Student: The surface in question is a patch of strands and neighboring loops on a type 11 methyltransferase from Bacteroidota, possibly one domain of it. The binder is a nanobody, and both chains are numbered sequentially, without an antibody scheme.

Target: MKTVEIFKTDVRDEKNACKIIKFLLAKYNNVYKINFDLEDEDNILRVEANRTEIKIRDIIQTVVGLGYRCERIK

Starting binder: QVQLQESGGGLVQAGDSLRLSCAASGRRASRSAMGWFRQAPGKEREFVAGISRRGGTTHYADFVKGRFTISRDNVKNTVYLQMNSLKPEDTAVYYCAASLGGPDIKYADDADYWGQGTQVTVSS

Backbone model:
């Protein structure tokens, strides 16, 4: 079963987006599909999981720890 | 979640036009790229048209060849497929699809939510 979560961020460039993606993929053993939509006014981080839980608070804390704003879009 | 409800299907003659609608509801419906797919009996579901979250970017399958137009009304969270010059080979169940937080929909795997489908039948 596929689940998806989206987050509003202040990530604004591809280099930093790529760095964040690589960090998150490494932290979660590549179990998520992760991308940004930097064309969106909210600089959307999208996280998709198949048959596993999306660790929402952990992802937020990680992105904040990397120096960015991150909040779940409910 | 995003809930999708298609409408506007029916039986028409070759050369006729139909307009399909897909009403999107749910808390995050406005955060979705949207698209239309179709599935004829015995065939795989195939992409028809897609539209970005804001409606600024559209994509069409090659077989559309300008006959169909996708559009959206972001106040109503509704996506439309205007189908002109219909042919018998357009006969299928048409499905609305949504990709939450995605930039577009081009493949079925991009879709996170699906509607129930609406039947379009084009007789010669």
């Amino acid at each position: 079963m596929k689940t998806v979560e989206i987050f509003k961020t202040d990530v604004r460039d591809e280099k930093n987006a790529c760095k964040i993606i690589k960090f998150l993929l490494a932290k979660y053993n590549n179990v998520y599909k992760i991308n940004f939509d930097l064309e969106d006014e909210d600089n959307i981080l999208r996280v998709e999981a198949n048959r596993t839980e999306i660790k929402i608070r952990d992802i937020i804390q990680t992105v904040v720890g990397l120096g960015y704003r991150c909040e779940r879009i409910k | 979640q995003v809930q999708l409800q298609e409408s506007g299907g029916g039986l028409v003659q070759a050369g006729d036009s139909l307009r399909l609608s897909c009403a999107a509801s749910g808390r995050r419906a406005s955060r979705s790229a949207m698209g239309w797919f179709r599935q004829a009996p015995g065939k795989e579901r195939e992409f028809v048209a897609g539209i970005s979250r804001r409606g600024g970017t559209t994509h069409y399958a090659d077989f559309v060849k300008g006959r169909f137009t996708i559009s959206r009304d972001n106040v109503k969270n509704t996506v439309y497929l205007q189908m002109n010059s219909l042919k018998p080979e357009d006969t299928a169940v048409y499905y609305c699809a949504a990709s939450l937080g995605g930039p577009d929909i081009k493949y079925a795997d991009d879709a996170d939510y699906w509607g129930q489908g609406t039947q379009v039948t084009v007789s010669s």

Tutor: All the structures and outcomes here are computed, not measured. The starting binder has no reliably predicted position on the target. We compare each variant with the baseline, the best design so far.

Student: Does S99->R, in CDR3, make binding tighter or looser?

Tutor: Much tighter, by prediction, and it becomes the baseline. The binder now settles into a defined pose, with R99 hydrogen-bonding to target N35 and lying against target R46. The long side chain may provide an anchor beyond serine's reach, despite the nearby like charge.

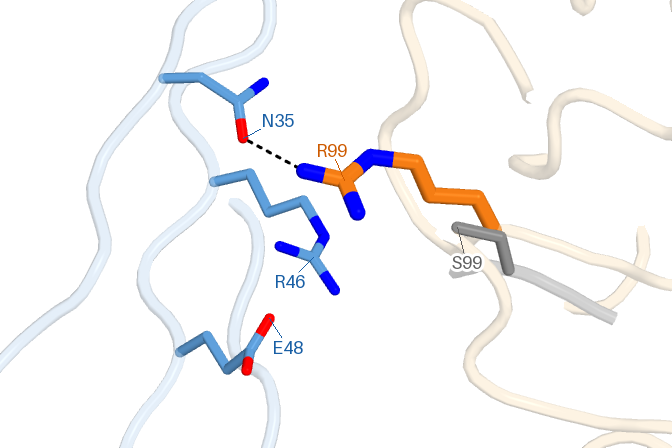
S99->R beside target N35, R46 and E48, with the old side chain gray, the new one orange and target residues blue. In every panel, a dashed line is a polar contact in that particular model; the text counts only contacts that most of the models share.

Student: Is binding impaired by D109->E, also in CDR3?

Tutor: No, predicted binding is about the same, so D109 stays. Neither acid makes lasting contact with the target, so the extra length seems to offer nothing.

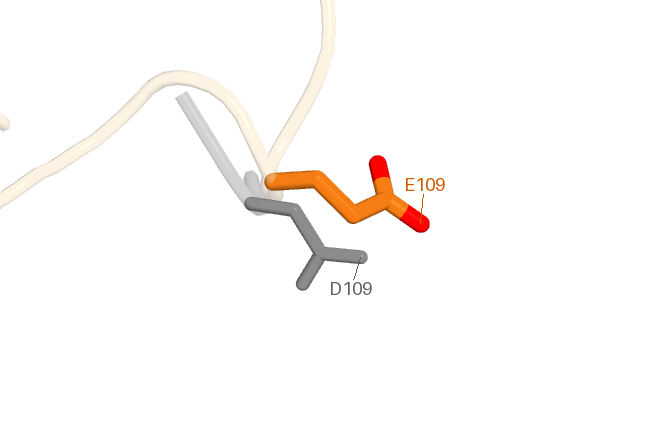
D109->E, with no target residue near enough to show.

Student: Would R28->K, in CDR1, count as affinity-maturing?

Tutor: No, it erodes predicted affinity, and R28 stays. Arginine forms a salt bridge with target E5, rests on I6, I73 and K74, and hydrogen-bonds to the I73 backbone. Lysine keeps only that hydrogen bond and the K74 contact. Arginine's broad, flat tip probably spans partners that charge alone cannot hold.

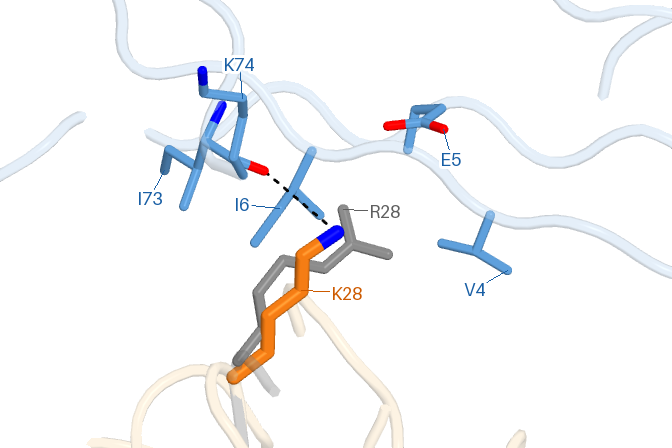
R28->K with target V4, E5, I6, I73 and K74.

Student: Is the variant with R54->K in CDR2 and L100->M in CDR3 tighter or looser?

Tutor: Looser in the prediction, so the baseline stands. Lysine preserves the salt bridge to target E41. Methionine, like leucine, touches target V4 and I6 and bonds through its backbone to R46. Elsewhere, binder R53 loses its packing on target D40, binder G102 loses its backbone bond to target N35, and binder R27 and R28 approach the positive target R72. Those shifts may matter, but neither change can be singled out.

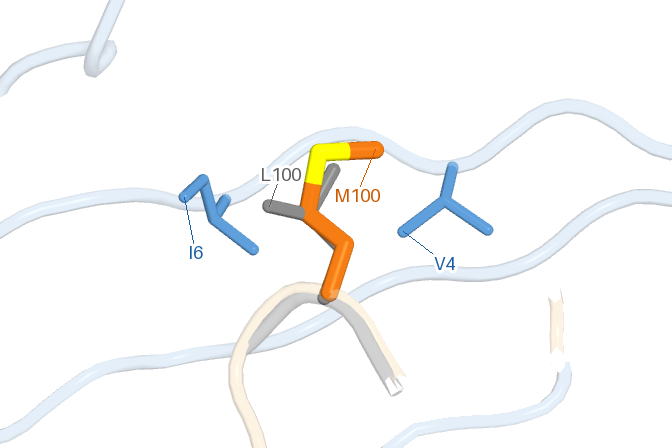
L100->M with target V4 and I6.

Student: Do S52->Y, in CDR2, and L100->H together impair binding?

Tutor: Yes, predicted binding is severely impaired, and both are dropped. Tyrosine trades serine's hydrogen bond to target E39 for one to D37, while leaning on E39. Histidine keeps the backbone bond to target R46 but leaves V4 and I6, and binder P103 comes off target D37. A polar ring plausibly suits that hydrophobic spot poorly, though the bulky tyrosine may share the blame.

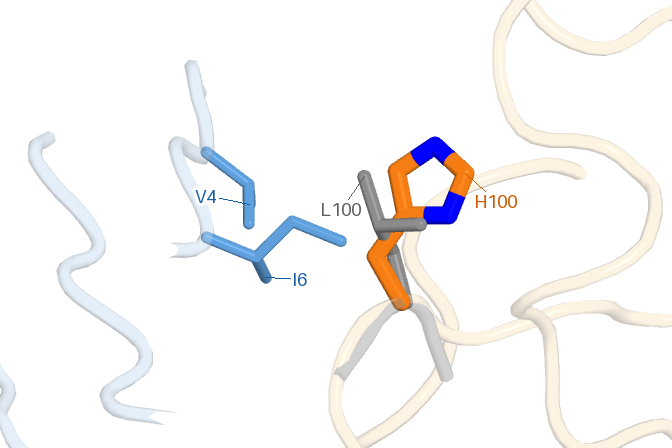
L100->H with target V4 and I6.

Student: Does G102->A, in CDR3, mature affinity?

Tutor: No, computed affinity falls, so G102 remains. Glycine's backbone hydrogen-bonds to target N35, whereas alanine only grazes D37 and R46. Binder R99 also loses its bond to target N35, and binder R53 its packing on target D40. The added methyl may disturb a loop shape that glycine allows.

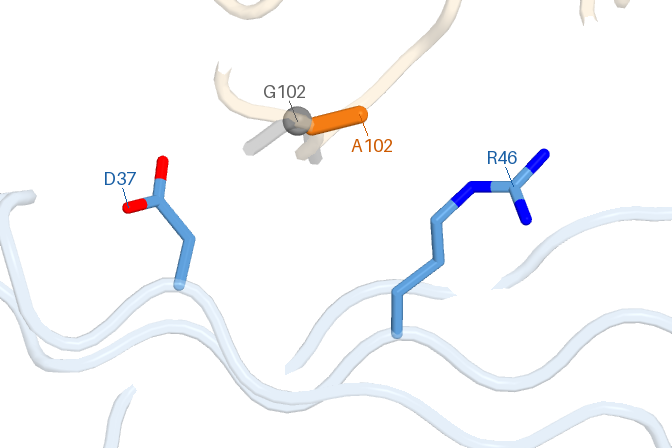
G102->A with target D37 and R46.

Student: Tighter or looser with S30->G, in CDR1?

Tutor: Tighter, as modelled, and this is the new baseline. The contacts don't explain it: neither residue steadily touches the target, and the only addition puts binder R27 near the like-charged target R72. Glycine might let CDR1 bend more comfortably.

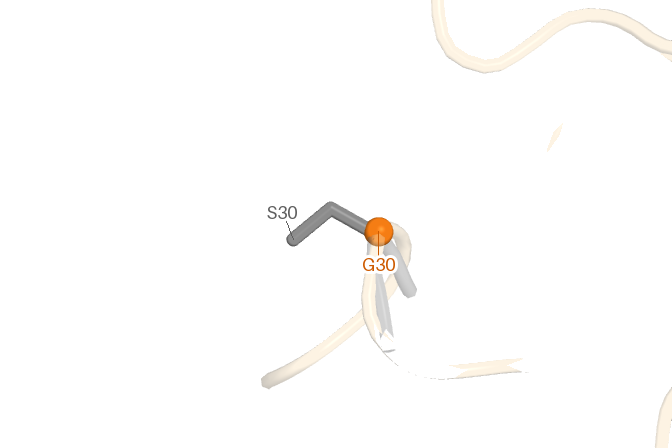
S30->G, with no target residue within drawing range.

Student: Is binding impaired by R54->T with G56->R, both in CDR2?

Tutor: Not at all; predicted binding is enhanced, and both enter the baseline. R54 gives up packing on target D40 and a salt bridge to E41, while threonine hydrogen-bonds to E39 and rests against it. Where G56 only brushes target E39, arginine lies along it and bonds to its backbone. Binder G102 loses its bond to target N35, but gathering around E39 seems to outweigh the losses. The credit belongs to the pair.

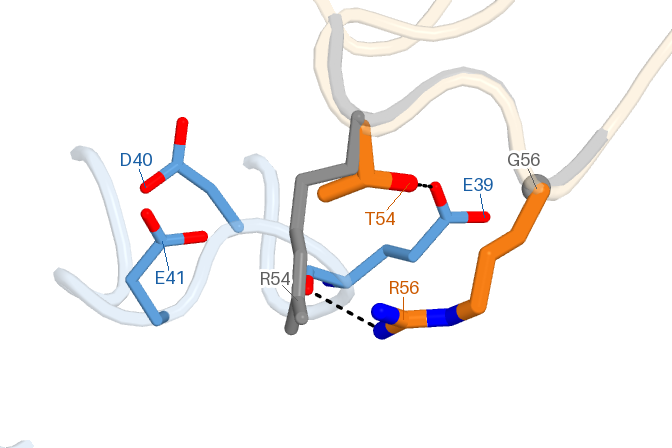
R54->T and G56->R with target E39, D40 and E41.

Student: Would R99->K be affinity-maturing?

Tutor: No, predicted affinity stays about flat, and R99 is kept. Lysine still lies against target R46 but lacks the hydrogen bond to N35. Binder G102 regains its bond to target N35, while binder D112 slips off target K2. Since both long residues serve, reach and packing may matter more than arginine's hydrogen bond.

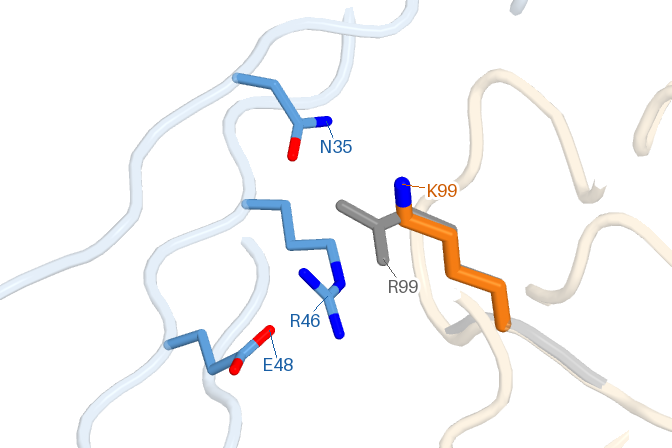
R99->K with target N35, R46 and E48.

Student: Does R31->V, in CDR1, tighten or loosen binding?

Tutor: It loosens predicted binding greatly, so R31 stays. Arginine packs against target I6 and I73 and forms a salt bridge with D42; valine retains only I6. Binder R56 also loses its packing on target E39. This spot seems to need both a long hydrocarbon stem and a positive tip.

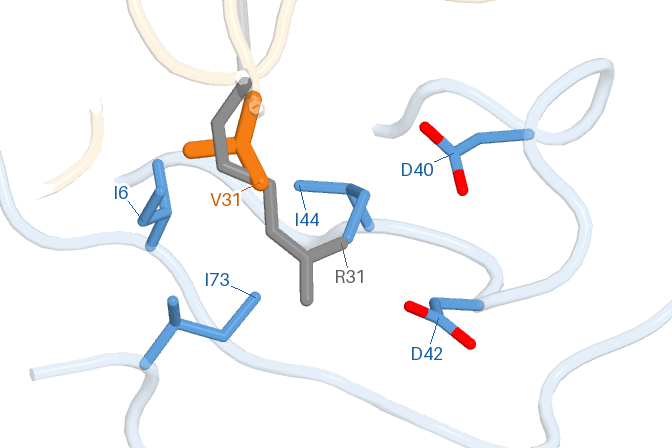
R31->V with target I6, D40, D42, I44 and I73.

Student: Do G55->A and R56->P, in CDR2, impair binding?

Tutor: Yes, the prediction is weaker, and neither is kept. Position 55 has no steady target contact either way. Proline loses arginine's hold on target E39, and binder S52 and T54 let go of E39 too. A new salt bridge from binder R31 to target D40 does not make up for it. Either change could distort the turn, since both restrict the backbone.

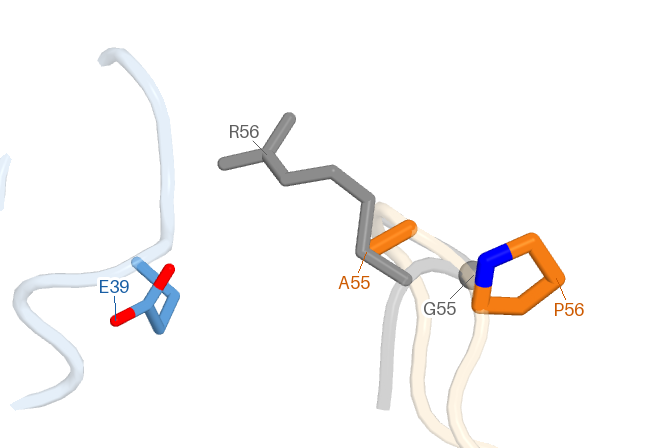
G55->A and R56->P with target E39.

Student: Is L100->F an affinity-maturing change?

Tutor: No, it erodes modelled affinity, and L100 stays. The backbone bond to target R46 survives, but the packing on V4 and I6 goes, and binder R28 also leaves target I6. Phenylalanine is hydrophobic too, so shape is the likely problem: like histidine, its ring misses the contacts leucine makes.

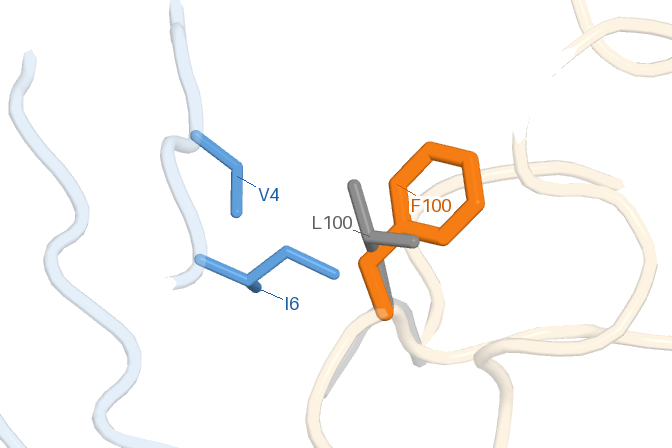
L100->F with target V4 and I6.

Student: Is binding tighter or looser with R31->K plus R53->L, in CDR2?

Tutor: It is predicted to be looser, leaving the baseline as it is. Lysine keeps target I6 and D42, swaps I73 for I44, and adds a salt bridge to D40. Leucine merely rests on target D40, without R53's salt bridges to D40 and E41. Removing a positive charge beside that acidic loop is the likelier cost, though the changes are not separated.

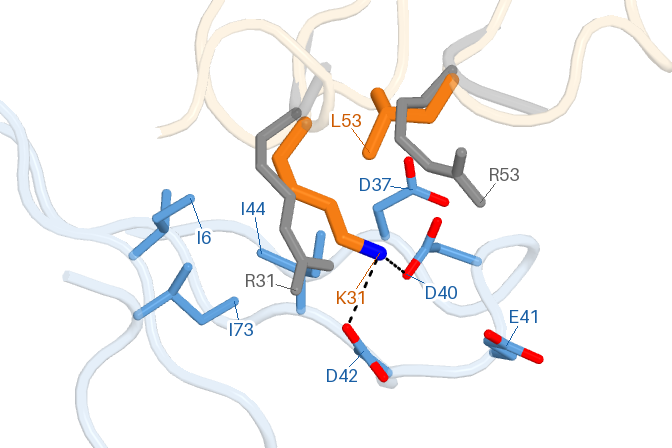
R31->K and R53->L with target I6, D40, E41, D42, I44 and I73.

Student: Is binding impaired by R27->V in CDR1 with P103->A in CDR3?

Tutor: Yes, heavily in the prediction, so both are discarded. R27 packs on target K74 and P103 on target D37, contacts the smaller replacements scarcely make. Binder S52 and T54 also lose target E39, although binder R28 gains a bond to the target V4 backbone. Losing proline's rigidity may shift the pose, but valine could contribute too.

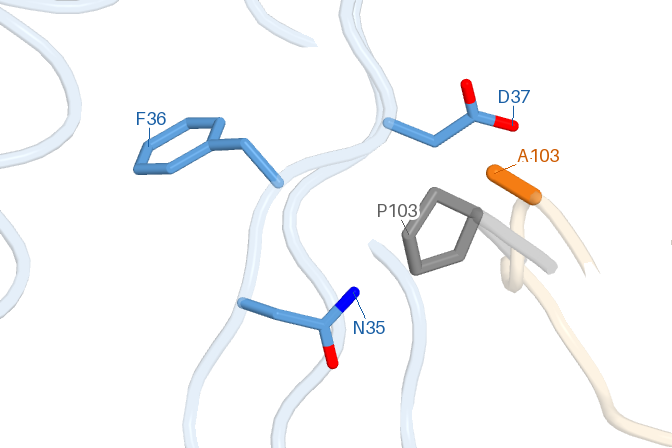
P103->A with target N35, F36 and D37.

Student: Do R53->H and T54->R mature affinity?

Tutor: No, predicted affinity drops sharply, and the baseline holds. Histidine offers a hydrogen bond to target D40 in place of salt bridges to D40 and E41. R54 pairs with target E41 but gives up threonine's hold on E39. Moving the arginine one position along apparently replaces neither role fully.

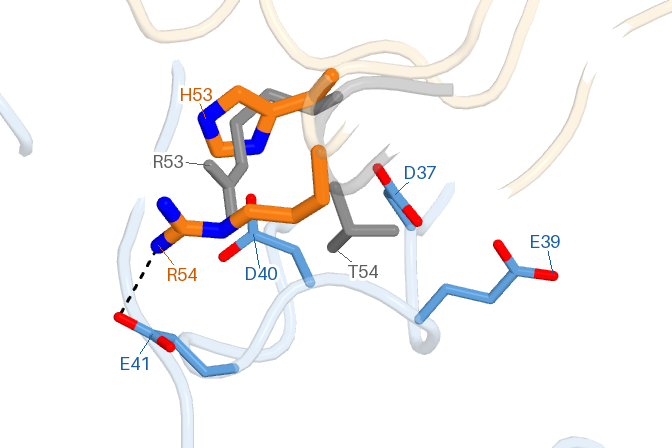
R53->H and T54->R with target D37, E39, D40 and E41.

Student: Tighter or looser with S52->R and, in CDR3, G101->A?

Tutor: Far looser, as computed, so neither is adopted. Arginine turns serine's hydrogen bond to target E39 into a salt bridge, and alanine packs on target I6 and I44, which glycine only skims. Yet binder R56 loses its packing on target E39, and binder D112 on target K2. The contacts explain so large a drop poorly; crowding at either position is possible.

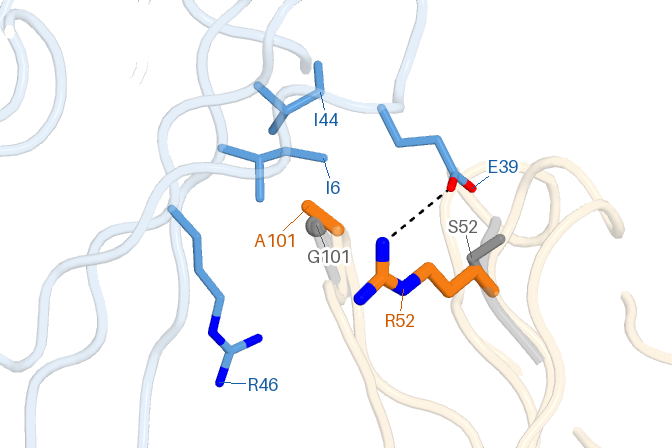
S52->R and G101->A with target I6, E39, I44 and R46.

Student: Which design comes out best overall?

Tutor: The one carrying S30->G, R54->T, G56->R and S99->R. Its predicted binding is far better than the start's, with a confidently modelled interface.

Final binder: QVQLQESGGGLVQAGDSLRLSCAASGRRAGRSAMGWFRQAPGKEREFVAGISRTGRTTHYADFVKGRFTISRDNVKNTVYLQMNSLKPEDTAVYYCAARLGGPDIKYADDADYWGQGTQVTVSS

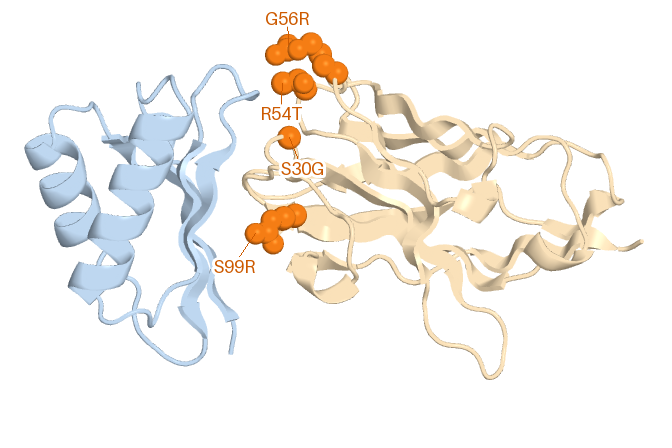
The final complex, with the target pale blue, the binder pale orange and side chains that differ from the start as orange spheres.

Student: What does this target want from a binder?

Tutor: The predictions favor arginines at binder positions 28 and 31, laying their stems on target I6 and I73 and their tips by E5 and D42. They favor binder R53 against target D40 and E41, and small hydroxyl residues, binder S52, T54 and T57, joining R56 around target E39.

In CDR3, they favor a long arginine or lysine at 99 against target R46, and leucine at 100 on target V4 and I6. Binder P103 on target D37, R27 on target K74, and D112 paired with target K2 and R46 round out the modelled interface. Glycine is preferred at binder positions 30 and 102.

They disfavor rings at binder position 100, lysine at 28 and valine at 31. On evidence from paired changes only, they also argue against removing R53 or P103, enlarging S52 or G101, and stiffening the CDR2 turn. An added salt bridge does not by itself improve predicted binding; the fit of the surrounding loop seems to count as much.